Designing a minibinder against a universal stress protein

The starting design is a 69-residue minibinder, modelled with its first strand lying alongside a strand of its target, a universal stress protein from Peptoniphilaceae.

Target sequence: MYDKILVPIDGSRDSYCALKEAELLAKTFHSKLIILTVLTDTNIIEHYPGDFLTTDFKKAQADRAESILEKAKEQMKYDGAIETCYRIGRASEEIIACAEENKVNLIVMGSRGLGGFSRTLLGSVSDRVLNGAKVPVLINKETCRI

Starting binder sequence: MSDKKIFIILQNIGGKIKASIFLLENGKLKPLVENISVKYDKKEKRFKVIEAEDEDDKKKFDLLLILVN

This is the structural model for those sequences.
Amino acid sequence: MYDKILVPIDGSRDSYCALKEAELLAKTFHSKLIILTVLTDTNIIEHYPGDFLTTDFKKAQADRAESILEKAKEQMKYDGAIETCYRIGRASEEIIACAEENKVNLIVMGSRGLGGFSRTLLGSVSDRVLNGAKVPVLINKETCRI
Amino acid sequence: MSDKKIFIILQNIGGKIKASIFLLENGKLKPLVENISVKYDKKEKRFKVIEAEDEDDKKKFDLLLILVN
């Protein structure tokens, strides 16, 4: 039913909770999990209008993405197919593009980001993904916070 | 196999958000209510039913939303 599941994560507890829900679904349907982290390009453009391609900057972004993705993999017990990747760009745009390029069947998202946002079920990134994506979106509940 | 979990799955179809609620139980995902037209109420921070084909489905959706927060 869901052969490929895309799980965007940002290092927040809510995004890891969403990953746990996706893992449960993947075990049920023997799905491939694609774990994606998006590093925003807005800070890159606004704070570094000149040359953004220094080796130190590229390495720092890659190291940050690797840390988030490795932590995600360490918490998983799923023995099926797992792919990890990162992108640089606007979160909702990169999530939608990744879903289309990989022909995913479901996007599983957390309801909040870093920083202890209000307890909205639907954040700005998830709202934009829901309105722009052509596949179903599962929005995680906070049942695994503790 | 003992875990029961309720999922809300949403899809934008033609500019309308359709919501379905599923129960995962014993390795099977089964629908509890499907394809209810909803809108996100930012003030109350929850989805609200705006259109349902069956009044019983609307009531079931609202009750299940309370259970999943």
């Amino acid at each position: 039913m869901y052969d490929k599941i895309l799980v965007p994560i940002d290092g927040s507890r809510d995004s890891y909770c969403a990953l746990k829900e996706a893992e449960l679904l993947a075990k049920t349907f023997h799905s491939k999990l694609i774990i994606l982290t998006v590093l925003t390009d807005t800070n890159i453009i606004e704070h570094y209008p000149g040359d953004f391609l220094t080796t130190d900057f590229k390495k720092a972004q890659a190291d940050r993405a690797e840390s988030i993705l490795e932590k995600a993999k360490e918490q998983m017990k799923y023995d099926g197919a797992i792919e990890t990747c990162y992108r640089i760009g606007r979160a909702s745009e990169e999530i939608i593009a990744c879903a289309e390029e990989n022909k995913v069947n479901l996007i599983v998202m957390g309801s909040r980001g870093l920083g202890g946002f209000s307890r909205t079920l639907l954040g700005s990134v998830s709202d934009r993904v829901l309105n722009g994506a052509k596949v179903p979106v599962l929005i995680n509940k906070e049942t695994c916070r503790i | 196999m003992s875990d029961k979990k309720i999922f809300i799955i949403l899809q934008n179809i033609g500019g309308k958000i359709k919501a379905s609620i599923f129960l995962l139980e014993n390795g099977k995902l089964k629908p509890l209510v499907e394809n209810i037209s909803v809108k996100y109420d930012k003030k109350e921070k929850r989805f609200k039913v705006i259109e349902a084909e069956d009044e019983d489905d609307k009531k079931k959706f609202d009750l299940l939303l309370i259970l999943v927060n």

The backbone of binder L10 hydrogen-bonds to that of target V137. Nearby, binder F7 and I9 rest against target L138, and binder K5 forms a salt bridge with target E21. From other strands, binder L24 and L29 meet the target helix carrying T28 and F29, while binder Y40 and F47 reach target L122 in a loop.

Every structure and binding outcome here comes from computation, not experiment. Each trial modifies the baseline, meaning the best design so far, and is compared with it.

1. True or false: changing binder L to R at position 10, N to D at 12, L to F at 29 and K to T at 45 strengthens binding. False; predicted binding gets far weaker, and the baseline stays. The variant cannot be placed reliably on the target. Binder L10 had sat against target L130 and I139, a hydrophobic patch that plausibly disfavors charged arginine, though the other substitutions may contribute.

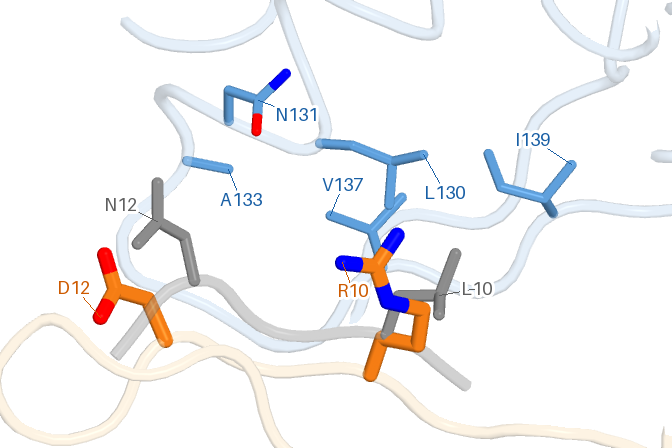
Binder L to R at 10 and N to D at 12, with old side chains gray, new ones orange and target residues, including L130, N131 and I139, blue. The close-ups each come from a single predicted structure, whose polar contacts are dashed; a bond that most other predictions lack is treated as absent in the text.

2. What happens to binding when the binder takes I to A at position 9, L to V at 10, L to F at 24 and Y to E at 40? It is predicted to fall sharply, so none is kept. No dependable bound arrangement emerges. In the baseline, binder I9 meets target Y2 and L138, while binder L10 meets target L130 and I139. Shrinking both may remove too much hydrophobic surface, but their effects cannot be separated from the rest.

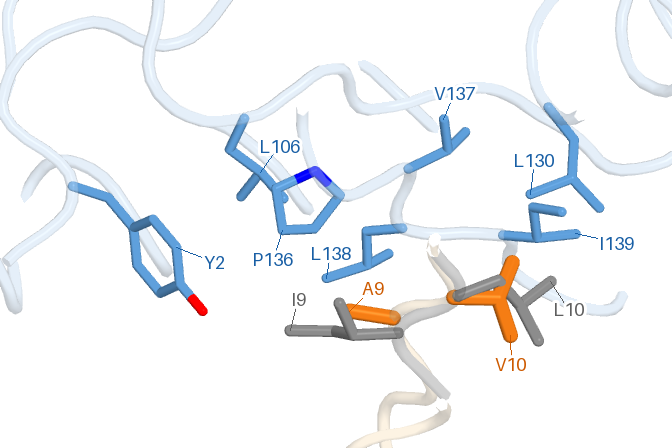
Binder L to V at 10 and I to A at 9, with target Y2, L130, L138 and I139.

3. Is binding stronger or weaker with binder Y to A at position 40 and F to K at 47? Neither; it is predicted to be about equal, and the baseline stands. Binder A40 loses the hydrogen bond to target L122, and binder K47 leans on target L121 instead of L122 and L130. Among other shifts, binder E44 gains a salt bridge with target R119, and binder K48 pairs its backbone with target L122. These new contacts may compensate for the missing rings.

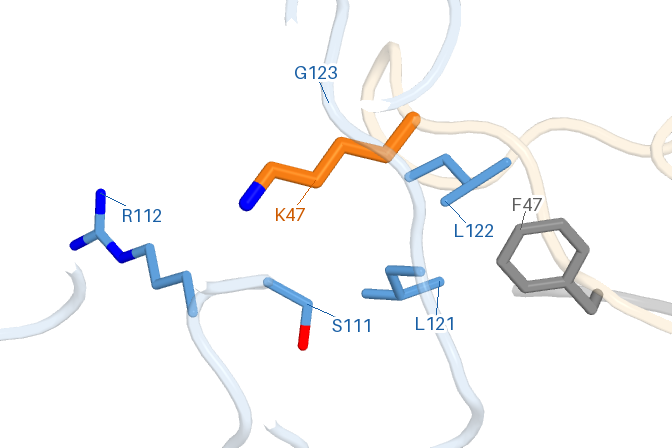
Binder F to K at 47, with the old binder laid onto the new pose near target L121, L122 and G123.

4. What does changing binder L to R at position 10, Q to L at 11, Y to F at 40 and F to M at 47 do to affinity? It greatly lowers predicted affinity, and the variant is dropped. Its placement is too uncertain to read contacts from. Leucine cannot make the side-chain hydrogen bond from binder Q11 to the backbone of target K134, but trial 3 loses that bond harmlessly. Arginine at 10 is the likelier suspect.

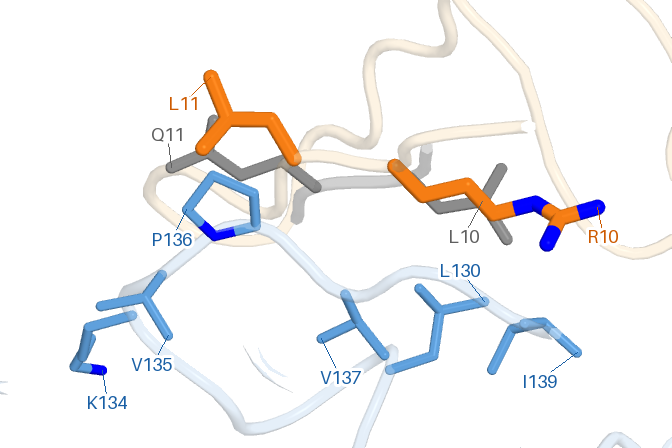
Binder L to R at 10 and Q to L at 11, with target L130, K134, P136 and I139.

5. True or false: binding improves with binder F to H at position 7, Q to S at 11, N to S at 12 and F to Y at 47. False; computed binding is much weaker, leaving the baseline in place. No trustworthy complex is found. Binder F7 had covered target L25 and L138, while binder Q11 and N12 reached the backbone of target K134 and N131. A more polar ring and shorter side chains may together loosen the first strand.

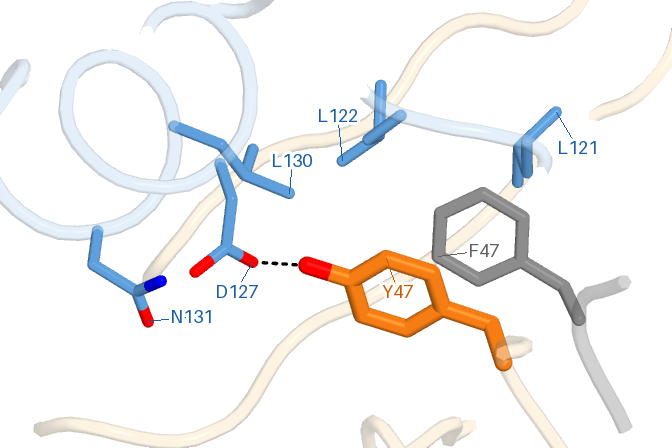
Binder F to Y at 47, with target L121, L122, D127 and L130.

6. What happens to binding with binder F to M at position 7 and I to V at 36? It is expected to stay put, and neither substitution is carried forward. Binder M7 contacts target E21, L25 and L138 just as phenylalanine does, and position 36 makes no lasting contact either way. A flexible hydrophobic side chain apparently serves as well as a ring at position 7.

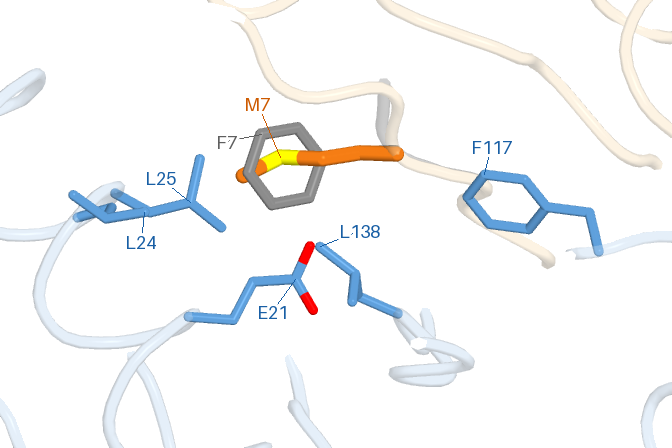
Binder F to M at 7, with target E21, L25 and L138.

7. Which word fits binding with binder F to N at position 7, I to W at 8, I to V at 17 and Y to I at 40: stronger or weaker? Weaker, by a large predicted margin, so the baseline holds. Without a reliable complex, the explanation is tentative. Asparagine offers little hydrophobic surface to target L25 and L138, and tryptophan might crowd the strand edge where binder I8 only brushes target V137 to I139.

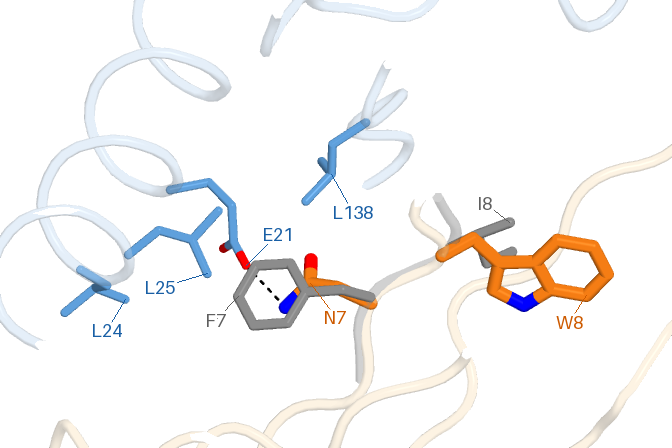
Binder F to N at 7 and I to W at 8, with target E21, L24, L25 and L138.

8. What do binder F to H at position 7, I to L at 9, L to R at 10 and K to L at 45 do to affinity? They lower modelled affinity steeply and are discarded. Binder H7 hydrogen-bonds to target E21 but leaves target L25. Binder L9 loses target Y2, and binder R10 loses target I139 while keeping its backbone bond. Position 45 remains peripheral. Strand pairing seems insufficient when the hydrophobic contacts around it thin out.

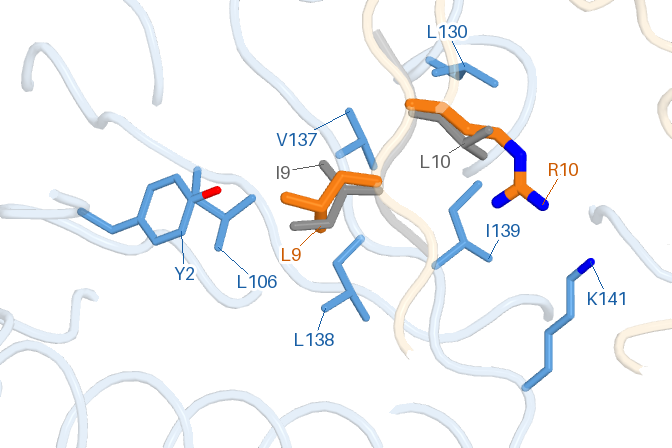
Binder L to R at 10 and I to L at 9, with target Y2, L130, L138 and I139.

9. True or false: binder K to G at position 45 and I to D at 66 strengthen binding. True; predicted binding improves, and this variant becomes the baseline. Binder position 45 only grazes target T120 and L121 before and after, and position 66, in the helix, has no persistent contact. Binder N69 gains a backbone hydrogen bond with target E142, which may help, but contacts at the substituted positions do not explain the gain.

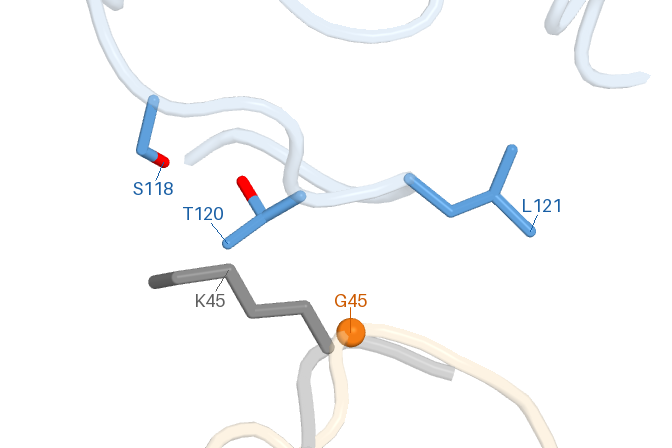
Binder K to G at 45, with target S118, T120 and L121.

10. What happens to binding with binder F to W at position 7 and L to N at 10? It is predicted to go down, so the baseline is unchanged. Binder W7 adds contact with target L24 and L25, and binder N10 keeps the strand pairing. However, binder F47 loses target L122, and binder N69 bonds to target K141 but no longer E142. The bulky ring may shift the binder, or the polar amide may suit target L130 poorly.

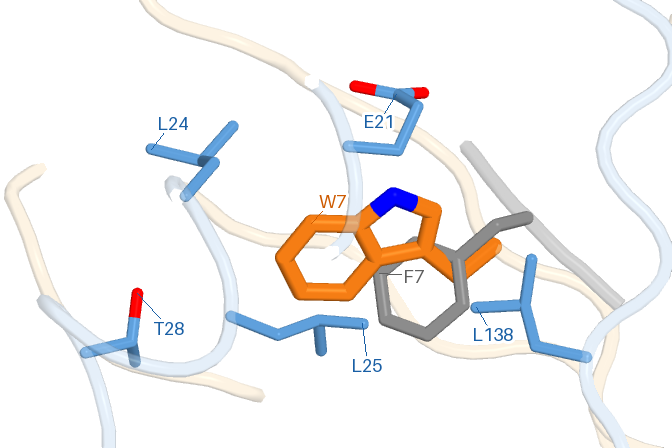
Binder F to W at 7, with target L24, L25 and L138.

11. Is binding stronger or weaker with binder K to R at position 5 and N to L at 12? Neither; computed binding is about equal, and the baseline is retained. Binder R5 preserves the positive charge and the salt bridge with target E21. Binder L12 still lies against target N131 without hydrogen-bonding to it, suggesting that this bond is dispensable.

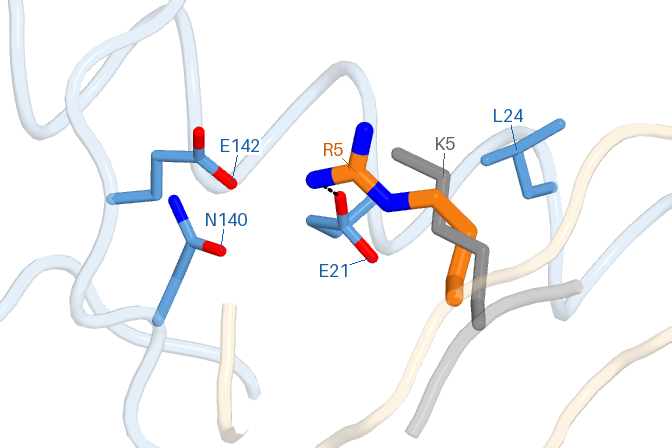
Binder K to R at 5, with target E21 and L24.

12. What does changing binder M to E at position 1 and I to V at 8 do to affinity? It lowers predicted affinity, and neither is kept. Binder position 1 has no stable contact in either form, while binder V8 picks up target F117. Elsewhere, binder L10 gains target I139, but binder F47 leaves target L121 and L122, and the bond to target E142 disappears. The cost may come indirectly, from a change in how the binder sits.

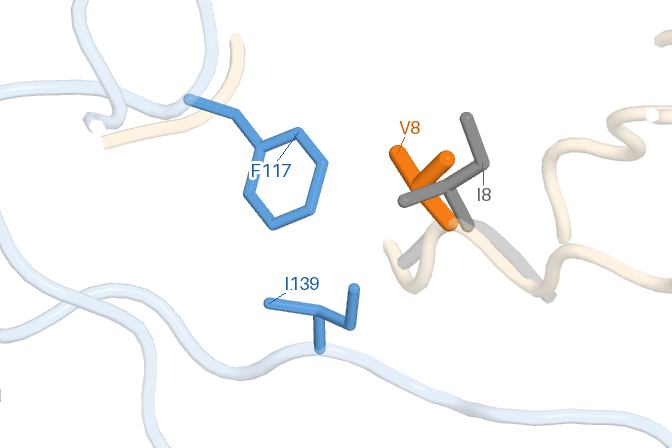
Binder I to V at 8, with target F117 and I139.

13. True or false: binder F to W at position 7 and L to Q at 24 tighten binding. False; modelled binding gets weaker, and the baseline stays. Binder W7 adds target L25, while binder Q24 trades close contact with target L24 and T28 for a hydrogen bond to T28. The bond to target E142 is lost again. The new polar contact may not repay the lost hydrophobic one, although tryptophan could also be responsible.

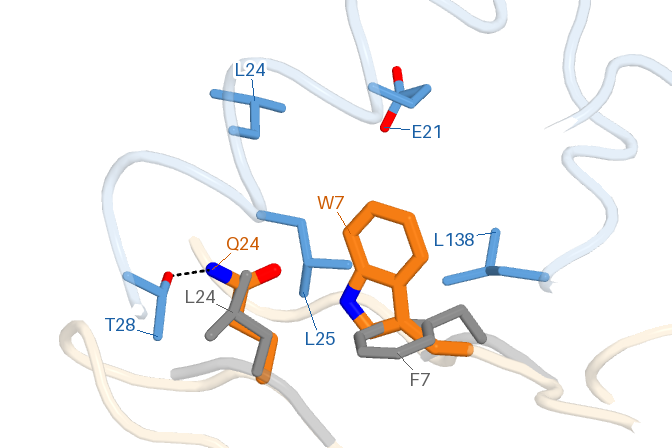
Binder F to W at 7 and L to Q at 24, with target L24, L25, T28 and L138.

14. What happens to binding with binder Q to Y at position 11, L to Y at 24, L to A at 29 and G to W at 45? It is expected to drop, so the variant is set aside. Binder Y11 keeps the bond to target K134, and binder W45 settles against target T120. But binder Y24 loses target T28, binder A29 loses target F29, and binder Y40 stops hydrogen-bonding to the target loop. A poorer fit along the helix is one plausible cause.

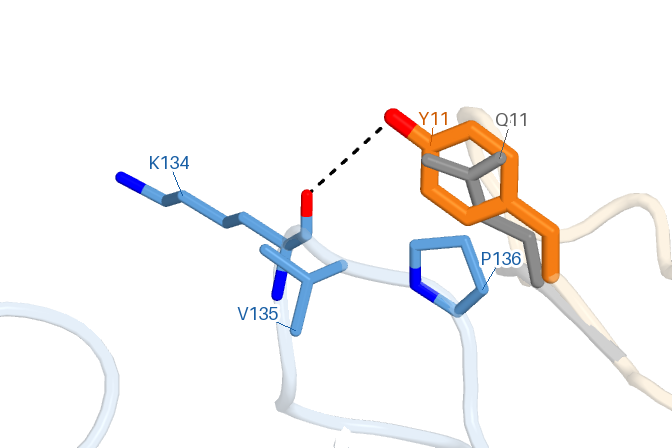
Binder Q to Y at 11, with target K134, V135 and P136.

15. Which describes binding with binder L to F at position 24 and L to W at 65: stronger or weaker? Weaker, according to the prediction, and the baseline remains. Binder W65 reaches target L121, and binder L29 gains target L25, yet binder F24 loses target T28 and the bond to target E142 breaks. As in trial 14, a ring at position 24 may fit the helix less well than leucine.

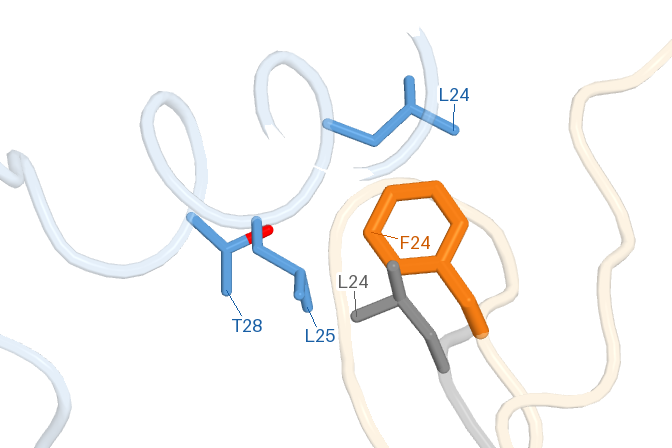
Binder L to F at 24, with target L24, L25 and T28.

16. What do binder N to I at position 12 and N to W at 69 do to affinity? Nothing meaningful; predicted affinity holds steady, as does the baseline. Binder I12 touches target N131 without a hydrogen bond. Binder W69 gives up bonds to target E21 and E142 but lies against target I139 and K141, perhaps offsetting both that loss and contacts shed by binder F47. The E142 bond therefore does not appear essential.

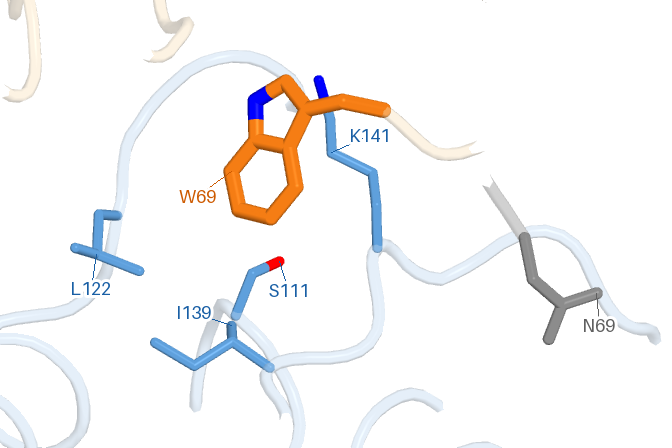
Binder N to W at 69, with the old binder laid onto the new pose near target I139 and K141.

17. True or false: binder F to M at position 7, I to L at 8, L to A at 10 and L to F at 29 strengthen binding. True; predicted binding improves, and all four enter the baseline. Binder L8 nestles against target L121 and I139 and bonds to the I139 backbone, extending the strand pairing. Binder F29 spreads across target M1, Y2, L25 and F29. Binder M7 covers target L25 and L138, and binder A10 retains target L130 and V137. The new contacts point to positions 8 and 29, but neither is isolated, and the same substitution at 29 does not rescue trial 1.

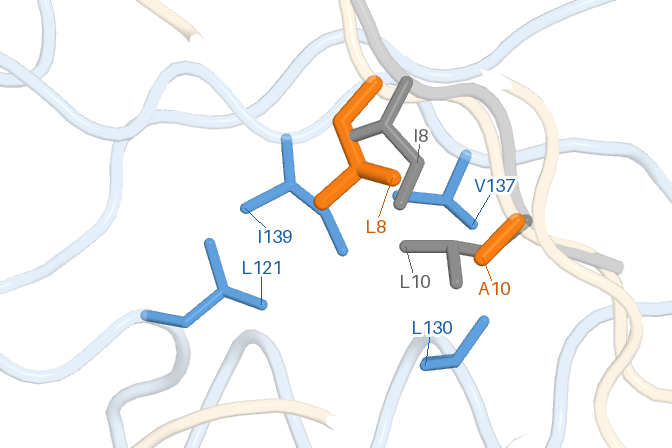
Binder L to A at 10 and I to L at 8, with target L121, L130, V137 and I139.

The best design overall combines the substitutions of trials 9 and 17 and is predicted to bind far better than the start, with a confidently modelled interface.

Final binder sequence: MSDKKIMLIAQNIGGKIKASIFLLENGKFKPLVENISVKYDKKEGRFKVIEAEDEDDKKKFDLLLDLVN

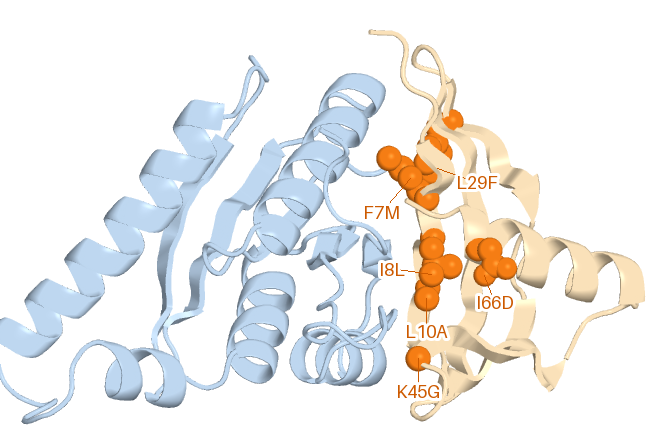
The whole final complex, with the target pale blue, the binder pale orange and side chains that differ from the start as orange spheres.

The predictions favor a binder strand paired with target V137 and I139 and lined with hydrophobic side chains: methionine or phenylalanine at binder position 7, leucine at 8, isoleucine at 9, and alanine or leucine at 10. Against the target helix, the favored binder has leucine at 24, phenylalanine at 29, and a positive charge at 5 facing target E21. Binder G45 and D66 are favored as a pair, for unclear reasons. Binder positions 12, 40, 47 and 69 tolerate some quite different side chains, sometimes with new contacts in compensation.

The predictions disfavor variants with charged or polar residues at binder position 10, polar residues or tryptophan at 7, and aromatic residues or glutamine at 24. Because substitutions always come in groups, these preferences are inferences, but together they favor preserving the strand pairing and surrounding it with well-fitting nonpolar side chains.